# Shaping a minibinder for chorismate pyruvate-lyase

A tyrosine on a helix of the target, a probable chorismate pyruvate-lyase from Gammaproteobacteria, marks a site that mixes hydrophobic side chains with arginines. The starting binder, 65 residues long, meets this tyrosine with its first and third helices.

Target sequence: MSPHWWRWVASTDSLTARLIAAGGARRFSVRLLRQRVGYPFADEARALGIDAKRYVWQREVALCLDGSPWVVARSVAPLATLRGQRLYALGERSLGSWLFRQPGLDRRPLEVTDNLPRFIAADSLWGRRSVFRHGRLALLVQEYFLPAMADELGLPSR

Starting binder: MKKVSKEEIFEAIIKLSFEQAKELAKLLGLDKDEEKGDSWEIAYMIIEDANTEEQKKIIIEYLGL

Predicted structure:
């Protein structure tokens, strides 16, 4: 992985804030692709430390600059950990922006992949994920960086 | 003619017993043979997954809204 990509993949701040800053004059928007309750993928269940037969809240979005997807993301939370949270009302507001405003947010170690996303047919360059904890909430956030971002920012193919 | 918000529906469902919430989920076609949970988890599932006009009609009628 190039140092340019590592700077994006290994960042610890809000990806939404970084995309807005890097986008310059481009308009940032969140496109809600899917939001539902269902079973996690087996690897997601392992990352969260839960039984794969537990219901999870699932949110899939594209993070867009001037309507072009730069990132596709899938977030999952065990349904029982959402008690006290009204994430069904989030709509097309940024989950990342909401998440980084939470007091005492704990971020578990980052995992990196060059595999393509399993939840959407998209050609990605790099993917990352981590588990965030806030009170009882456990939220796995998975983000895949798309070729359009690399092209617009002049990032290398690797 | 009044529109019922997701918040109003959610609050009504969490007041149901677990068995009543399971019955509603079954009427909506959302019953996945779940044996565990409570009305809160079922309410969350209904709010996220019941998206058709027919499902919304069933919800309103069941809850008396």

All structures and binding effects described here are computed, not measured. Each design makes replacements in the best binder so far, called the working design, and is compared with it. Residues belong to the binder unless identified as the target's.

## Design 1

What do E11D, E34N and D38Y do, given that Glu11 and Asp38 form salt bridges with target Arg86 and Arg83, respectively, and Glu34 rests against target Tyr55?

The combination is predicted to be damaging. No reliable binding arrangement emerges, perhaps partly because tyrosine cannot replace the charge of Asp38.

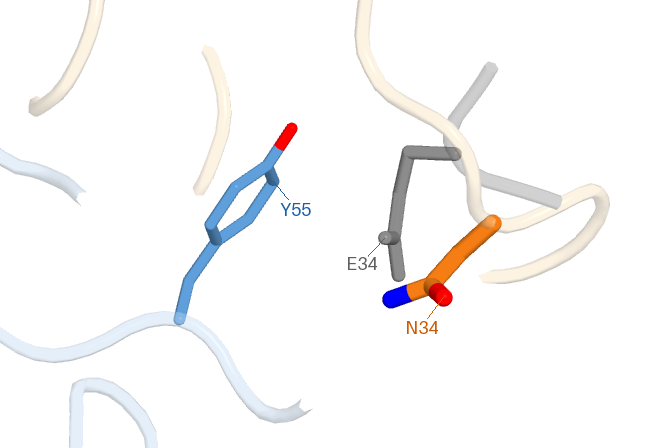
E34N beside target Tyr55, with the old side chain gray, the new one orange and the target blue. Only one of the repeated predictions is pictured each time, with dashes for its possible hydrogen bonds; the description keeps to bonds found in a majority of the models.

## Design 2

Ile9 has no stable target contact. Lys32 and Asp49 hydrogen-bond to the backbone of target Val37 and touch target Tyr55 and Arg36, respectively. How do I9Q, K32Y and D49N fare?

They are predicted to be highly advantageous, and this becomes the working design. Gln9 stays off the interface, while Tyr32, Met45 and the Asp33 backbone meet target Tyr55. Asn49 keeps the hydrogen bond and rests on target Val37. A neutral amide may suit that strand better than a carboxylate, though its contribution is not isolated.

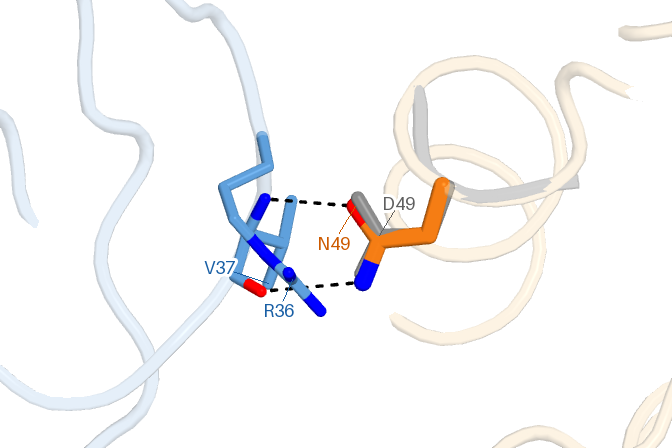
D49N with target Arg36 and Val37.

## Design 3

On helix 3, Trp40 covers target Leu82 and Arg83, and Met45 touches target Val37 and Tyr55. What follows from W40Y and M45L, plus K56E outside the interface?

Severe damage is predicted, with no dependable placement of the binder. A smaller ring and a branched leucine may fit these surfaces less well.

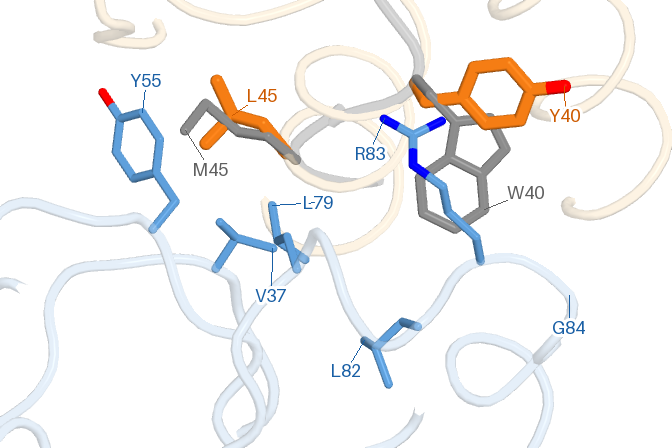
W40Y and M45L overlaid on the earlier pose, near target Val37, Tyr55, Leu82 and Arg83.

## Design 4

Tyr44 nestles among target Trp57, Leu79, Leu82 and Tyr88 and hydrogen-bonds to the target backbone at Gln85 and Leu87. What if Y44V accompanies M45F, beside target Val37 and Tyr55?

This pair is predicted to be very damaging, leaving the complex uncertain. Valine probably leaves a gap, and it has no hydroxyl to reach the backbone.

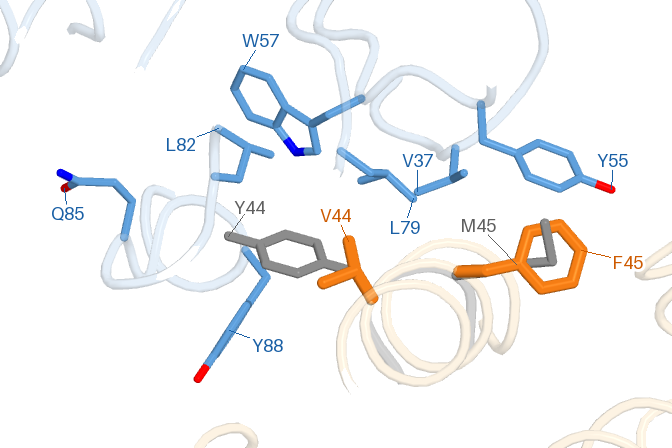
Y44V and M45F overlaid on the earlier pose, near target Val37, Trp57 and Tyr88.

## Design 5

Lys36 lacks a steady partner, Trp40 lies on target Leu82 and Arg83, and Glu41 touches target Leu79. What is the effect of K36M, W40L and E41Y?

The predicted effect is strongly damaging, and no clear binding mode remains. Leucine, though hydrophobic, may be a poor substitute for the broad face of tryptophan.

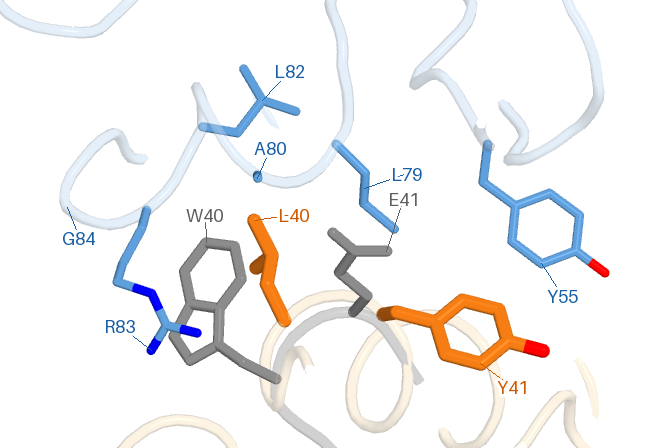
W40L and E41Y near target Leu79, Leu82 and Arg83.

## Design 6

Glu7 engages target Arg86 and Tyr88, Glu41 meets target Leu79, and Glu48 hydrogen-bonds to target Gln35 and Trp57. How does the interface respond to E7W, E41W and E48L?

Together they are predicted to be severely damaging. The binder finds no convincing position, plausibly because hydrophobic side chains cannot reproduce the carboxylates' polar bonds.

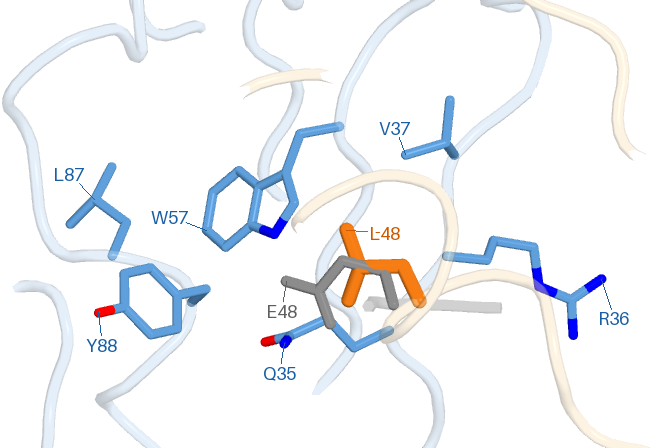
E48L among target Gln35, Trp57 and Tyr88.

## Design 7

What comes of K6F, W40P and N49W, where the old residues contact the target at Tyr88, at Leu82 and Arg83, and at Val37, respectively?

The prediction is heavy damage, without a trustworthy pose. Proline removes the aromatic ring and may distort helix 3, while Trp49 may crowd the target strand.

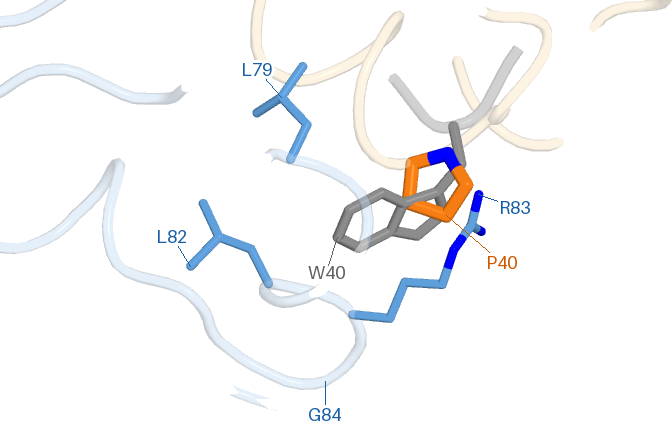
W40P overlaid on the earlier pose, beside target Leu82 and Arg83.

## Design 8

Glu41 leans on target Leu79, and Tyr44 fills the neighboring pocket by target Trp57 and Tyr88. What happens with E41I and Y44P?

These replacements are predicted to be highly damaging, and the bound arrangement is unresolved. Proline likely both empties the pocket and interrupts the helix's hydrogen bonding.

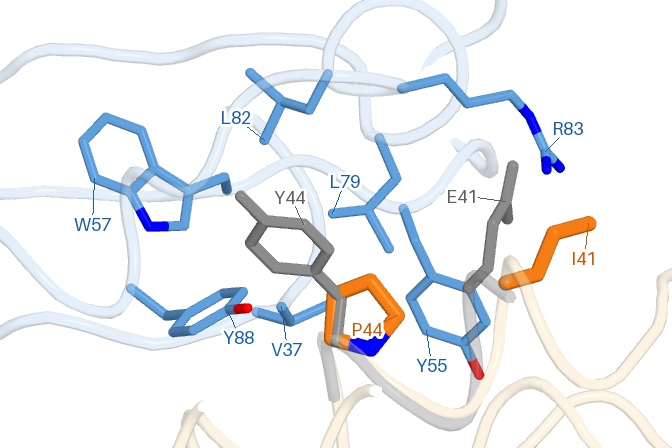
Y44P and E41I overlaid on the earlier pose, near target Trp57, Leu79 and Tyr88.

## Design 9

Glu41 touches target Leu79, Met45 lies against target Val37 and Tyr55, and Glu48 bonds to target Gln35 and Trp57. Where do E41R, M45R and E48I lead?

They lead to large predicted damage and no credible docking. Added positive charge may be unwelcome near the target's arginines, and isoleucine cannot form the hydrogen bonds of Glu48.

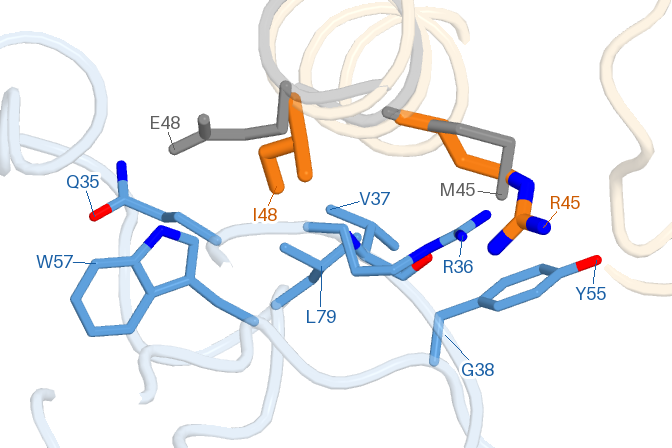
E48I and M45R overlaid on the earlier pose, near target Gln35, Val37, Tyr55 and Trp57.

## Design 10

Hydrogen bonds link the Asp33 backbone to target Tyr55, Glu48 to target Gln35 and Trp57, and Asn49 to target Val37. How do D33F, E48V and N49W compare?

The set is predicted to be very damaging. Phe33 only grazes the target, Trp49 has no stable partner, and Val48 touches target Gln35, Arg36 and Val37 without hydrogen bonds. Lys6 and Glu7 also lose contacts, suggesting that the polar links help position the whole binder.

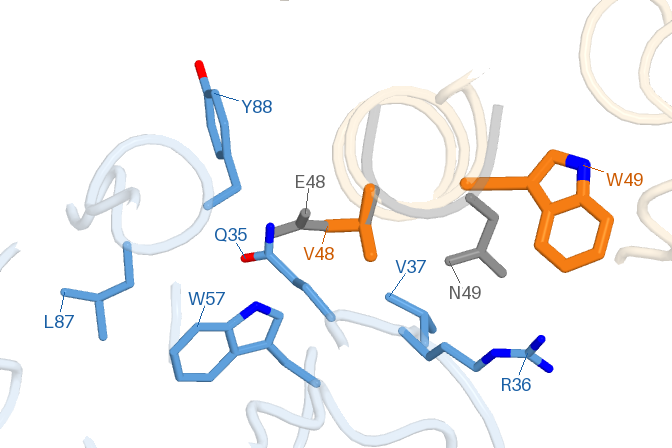
E48V and N49W with target Gln35, Arg36, Val37 and Trp57.

## Design 11

Glu11 pairs with target Arg86, while the loop residue Lys36 has no lasting contact. What do E11D and K36L bring?

They are predicted to be advantageous, and both enter the working design. Asp11 retains the salt bridge and Leu36 settles against target Tyr55, although Glu7 loses some contacts. The added hydrophobic packing may explain the gain.

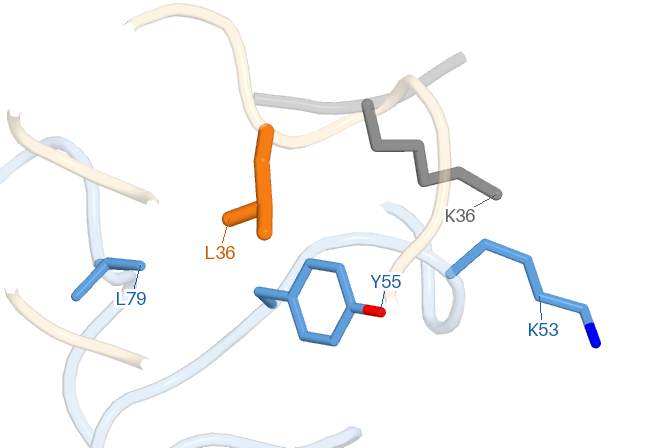
K36L near target Lys53, Tyr55 and Leu79.

## Design 12

With Asp11 bridging to target Arg86 and Tyr32 just brushing target Tyr55, what do the reversals D11E and Y32K do?

Reverting both is predicted to be damaging. Lys32 rests on target Tyr55, but Glu11 makes no steady contact and Asp33 loses a hydrogen bond to target Tyr39. Those losses may be responsible, though glutamate does form the bridge in earlier designs.

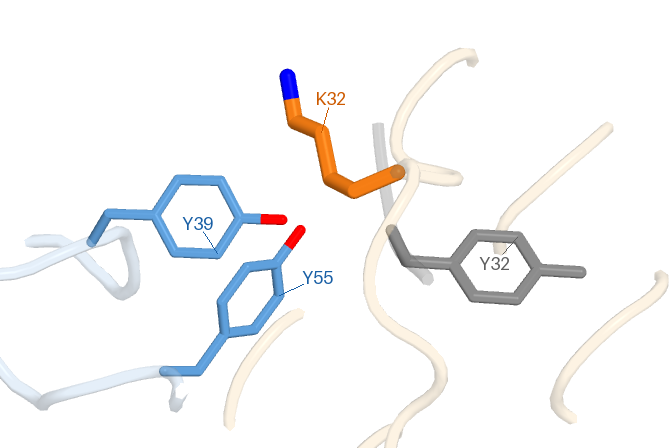
Y32K beside target Tyr39 and Tyr55.

## Design 13

Glu35 skims the target around Tyr55, Asp38 pairs with target Arg83, and Tyr44 occupies the pocket by target Tyr88. What results from E35A, D38W and Y44M?

The result is predicted to be severely damaging, with no well-defined complex. Giving up a salt bridge along with the tyrosine's hydrogen bonds is a likely cause.

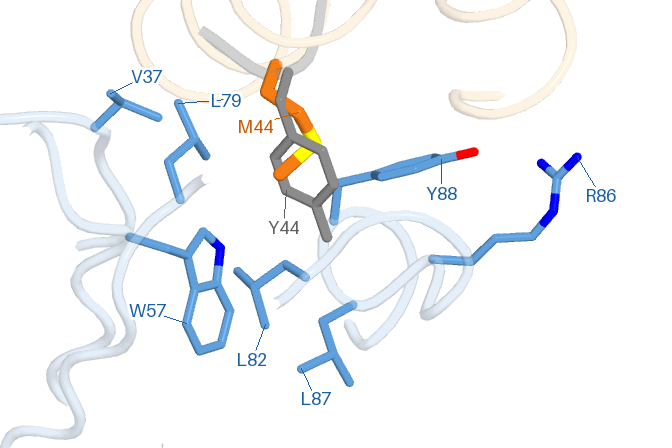
Y44M among target Trp57, Leu79, Leu82 and Tyr88.

## Design 14

Gln9 has no steady partner, Tyr32 grazes target Tyr55, and Leu36 sits against that same ring. What about Q9I, Y32K and L36F?

This combination is predicted to be advantageous and becomes the working design. Ile9 and Lys32 make little or no contact, Phe36 lies on target Tyr55, and Phe10 gains contact with target Arg86. Aromatic pairing may help, as may an effect of Ile9 on the binder's fold.

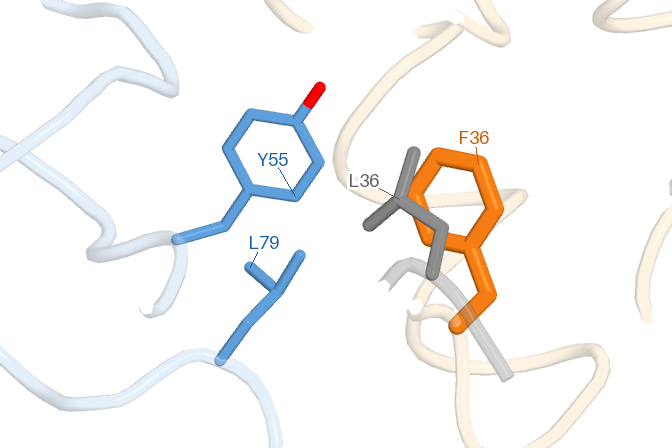
L36F with target Tyr55 and Leu79.

## Design 15

Ile14 and Leu30 lightly touch target Arg86 and Tyr55, respectively, and Asp38 pairs with target Arg83. How do I14V, L30A and D38E fare?

They are predicted to be strongly damaging. Glu38 keeps its bridge, but Phe10, Asp11 and Val14 lose target Arg86, which now pairs with Glu7. The smaller side chains may loosen the binder's internal packing and shift helix 1.

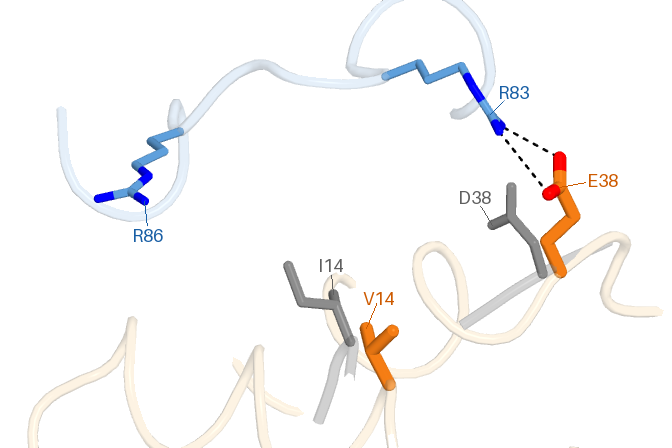
D38E and I14V with target Arg83 and Arg86.

## Design 16

Trp40 covers target Arg83 and Gly84, while Tyr44 fills its pocket and bonds to the target backbone. What changes with W40Y and Y44M?

The pair is predicted to be damaging. Tyr40 gains hydrogen bonds to the target backbone at Leu79, Leu82 and Arg83. Met44 touches target Leu79 and Tyr88 but loses the pocket's other contacts, which probably outweighs that gain.

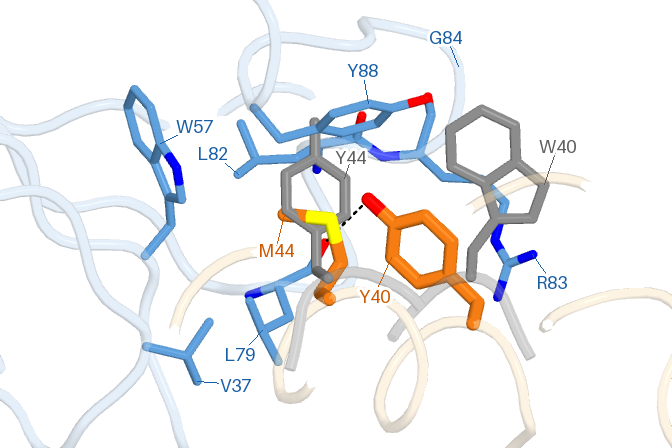
Y44M and W40Y near target Trp57, Leu79, Arg83 and Tyr88.

## Design 17

Phe36 rests on target Tyr55, Asn49 bonds to the backbone of target Val37, and Tyr62 is off the interface. What follows from F36I, N49E and Y62F?

Large damage is predicted. Yet Ile36 and Glu49 preserve those contacts, Glu49 adds a salt bridge to target Arg36, and Phe62 remains uninvolved. The contacts do not explain this result.

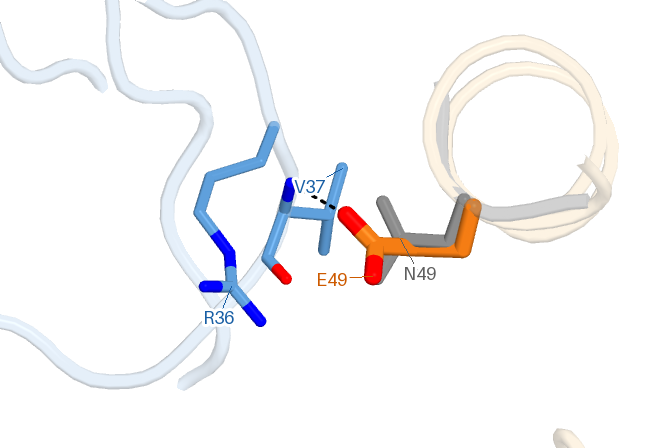
N49E beside target Arg36 and Val37.

## Design 18

Lys6 lies along target Tyr88, Ile14 brushes target Arg86, and Trp40 covers target Arg83 and Gly84. What is the effect of K6L, I14W and W40D?

They are predicted to be highly damaging, and the binder cannot be placed reliably. Aspartate could attract an arginine, but it probably cannot compensate for the lost ring.

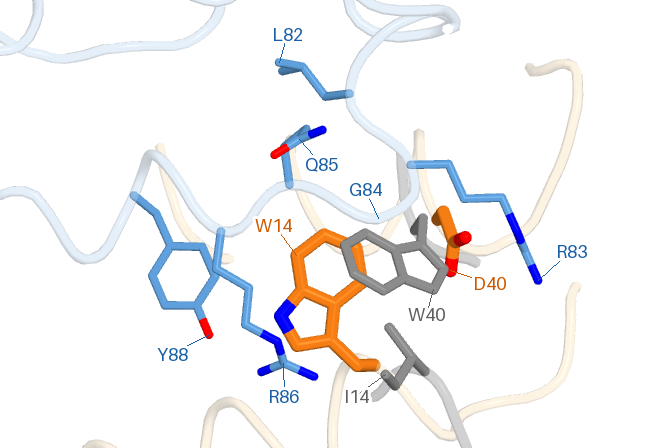
W40D and I14W overlaid on the earlier pose, near target Arg83, Gly84 and Arg86.

## What the target wants

Design 14 is the best overall and is predicted to be far better than the start, from which it differs by E11D, K36F and D49N.

Final binder: MKKVSKEEIFDAIIKLSFEQAKELAKLLGLDKDEEFGDSWEIAYMIIENANTEEQKKIIIEYLGL

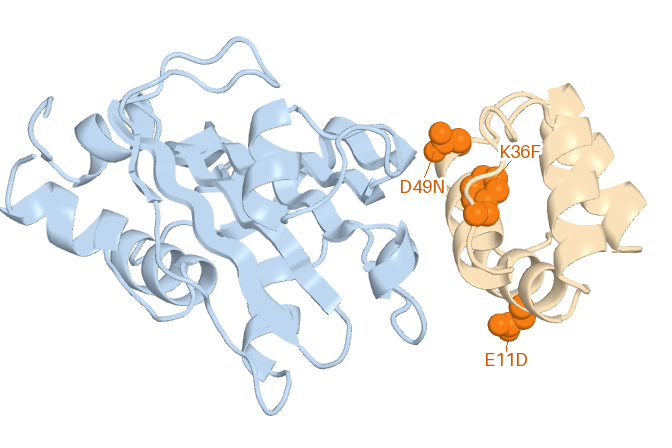
The final complex, with the target pale blue, the binder pale orange and side chains that differ from the start as orange spheres.

The predictions favor an interface carried by helix 3. Tyr44 supplies a ring for the hydrophobic pocket and a hydroxyl for the target backbone, and Trp40 spreads over target Arg83 and Gly84. Glu48 hydrogen-bonds to target Gln35 and Trp57. Flexible Met45 and neutral Asn49 meet target Val37, while Glu41 rests on target Leu79 and Ala80.

Around this core, they favor short acidic side chains at 11 and 38 for target Arg86 and Arg83, and a hydrophobic, possibly aromatic, residue at 36 for target Tyr55. Lys6, Phe10 and Ile47 help enclose target Tyr88.

The predictions disfavor designs with proline or added arginines in helix 3, smaller side chains at 40 or 44, hydrophobic residues at 48, or bulky rings at 38 or 49. Because every design combines replacements, each single-position preference remains an inference.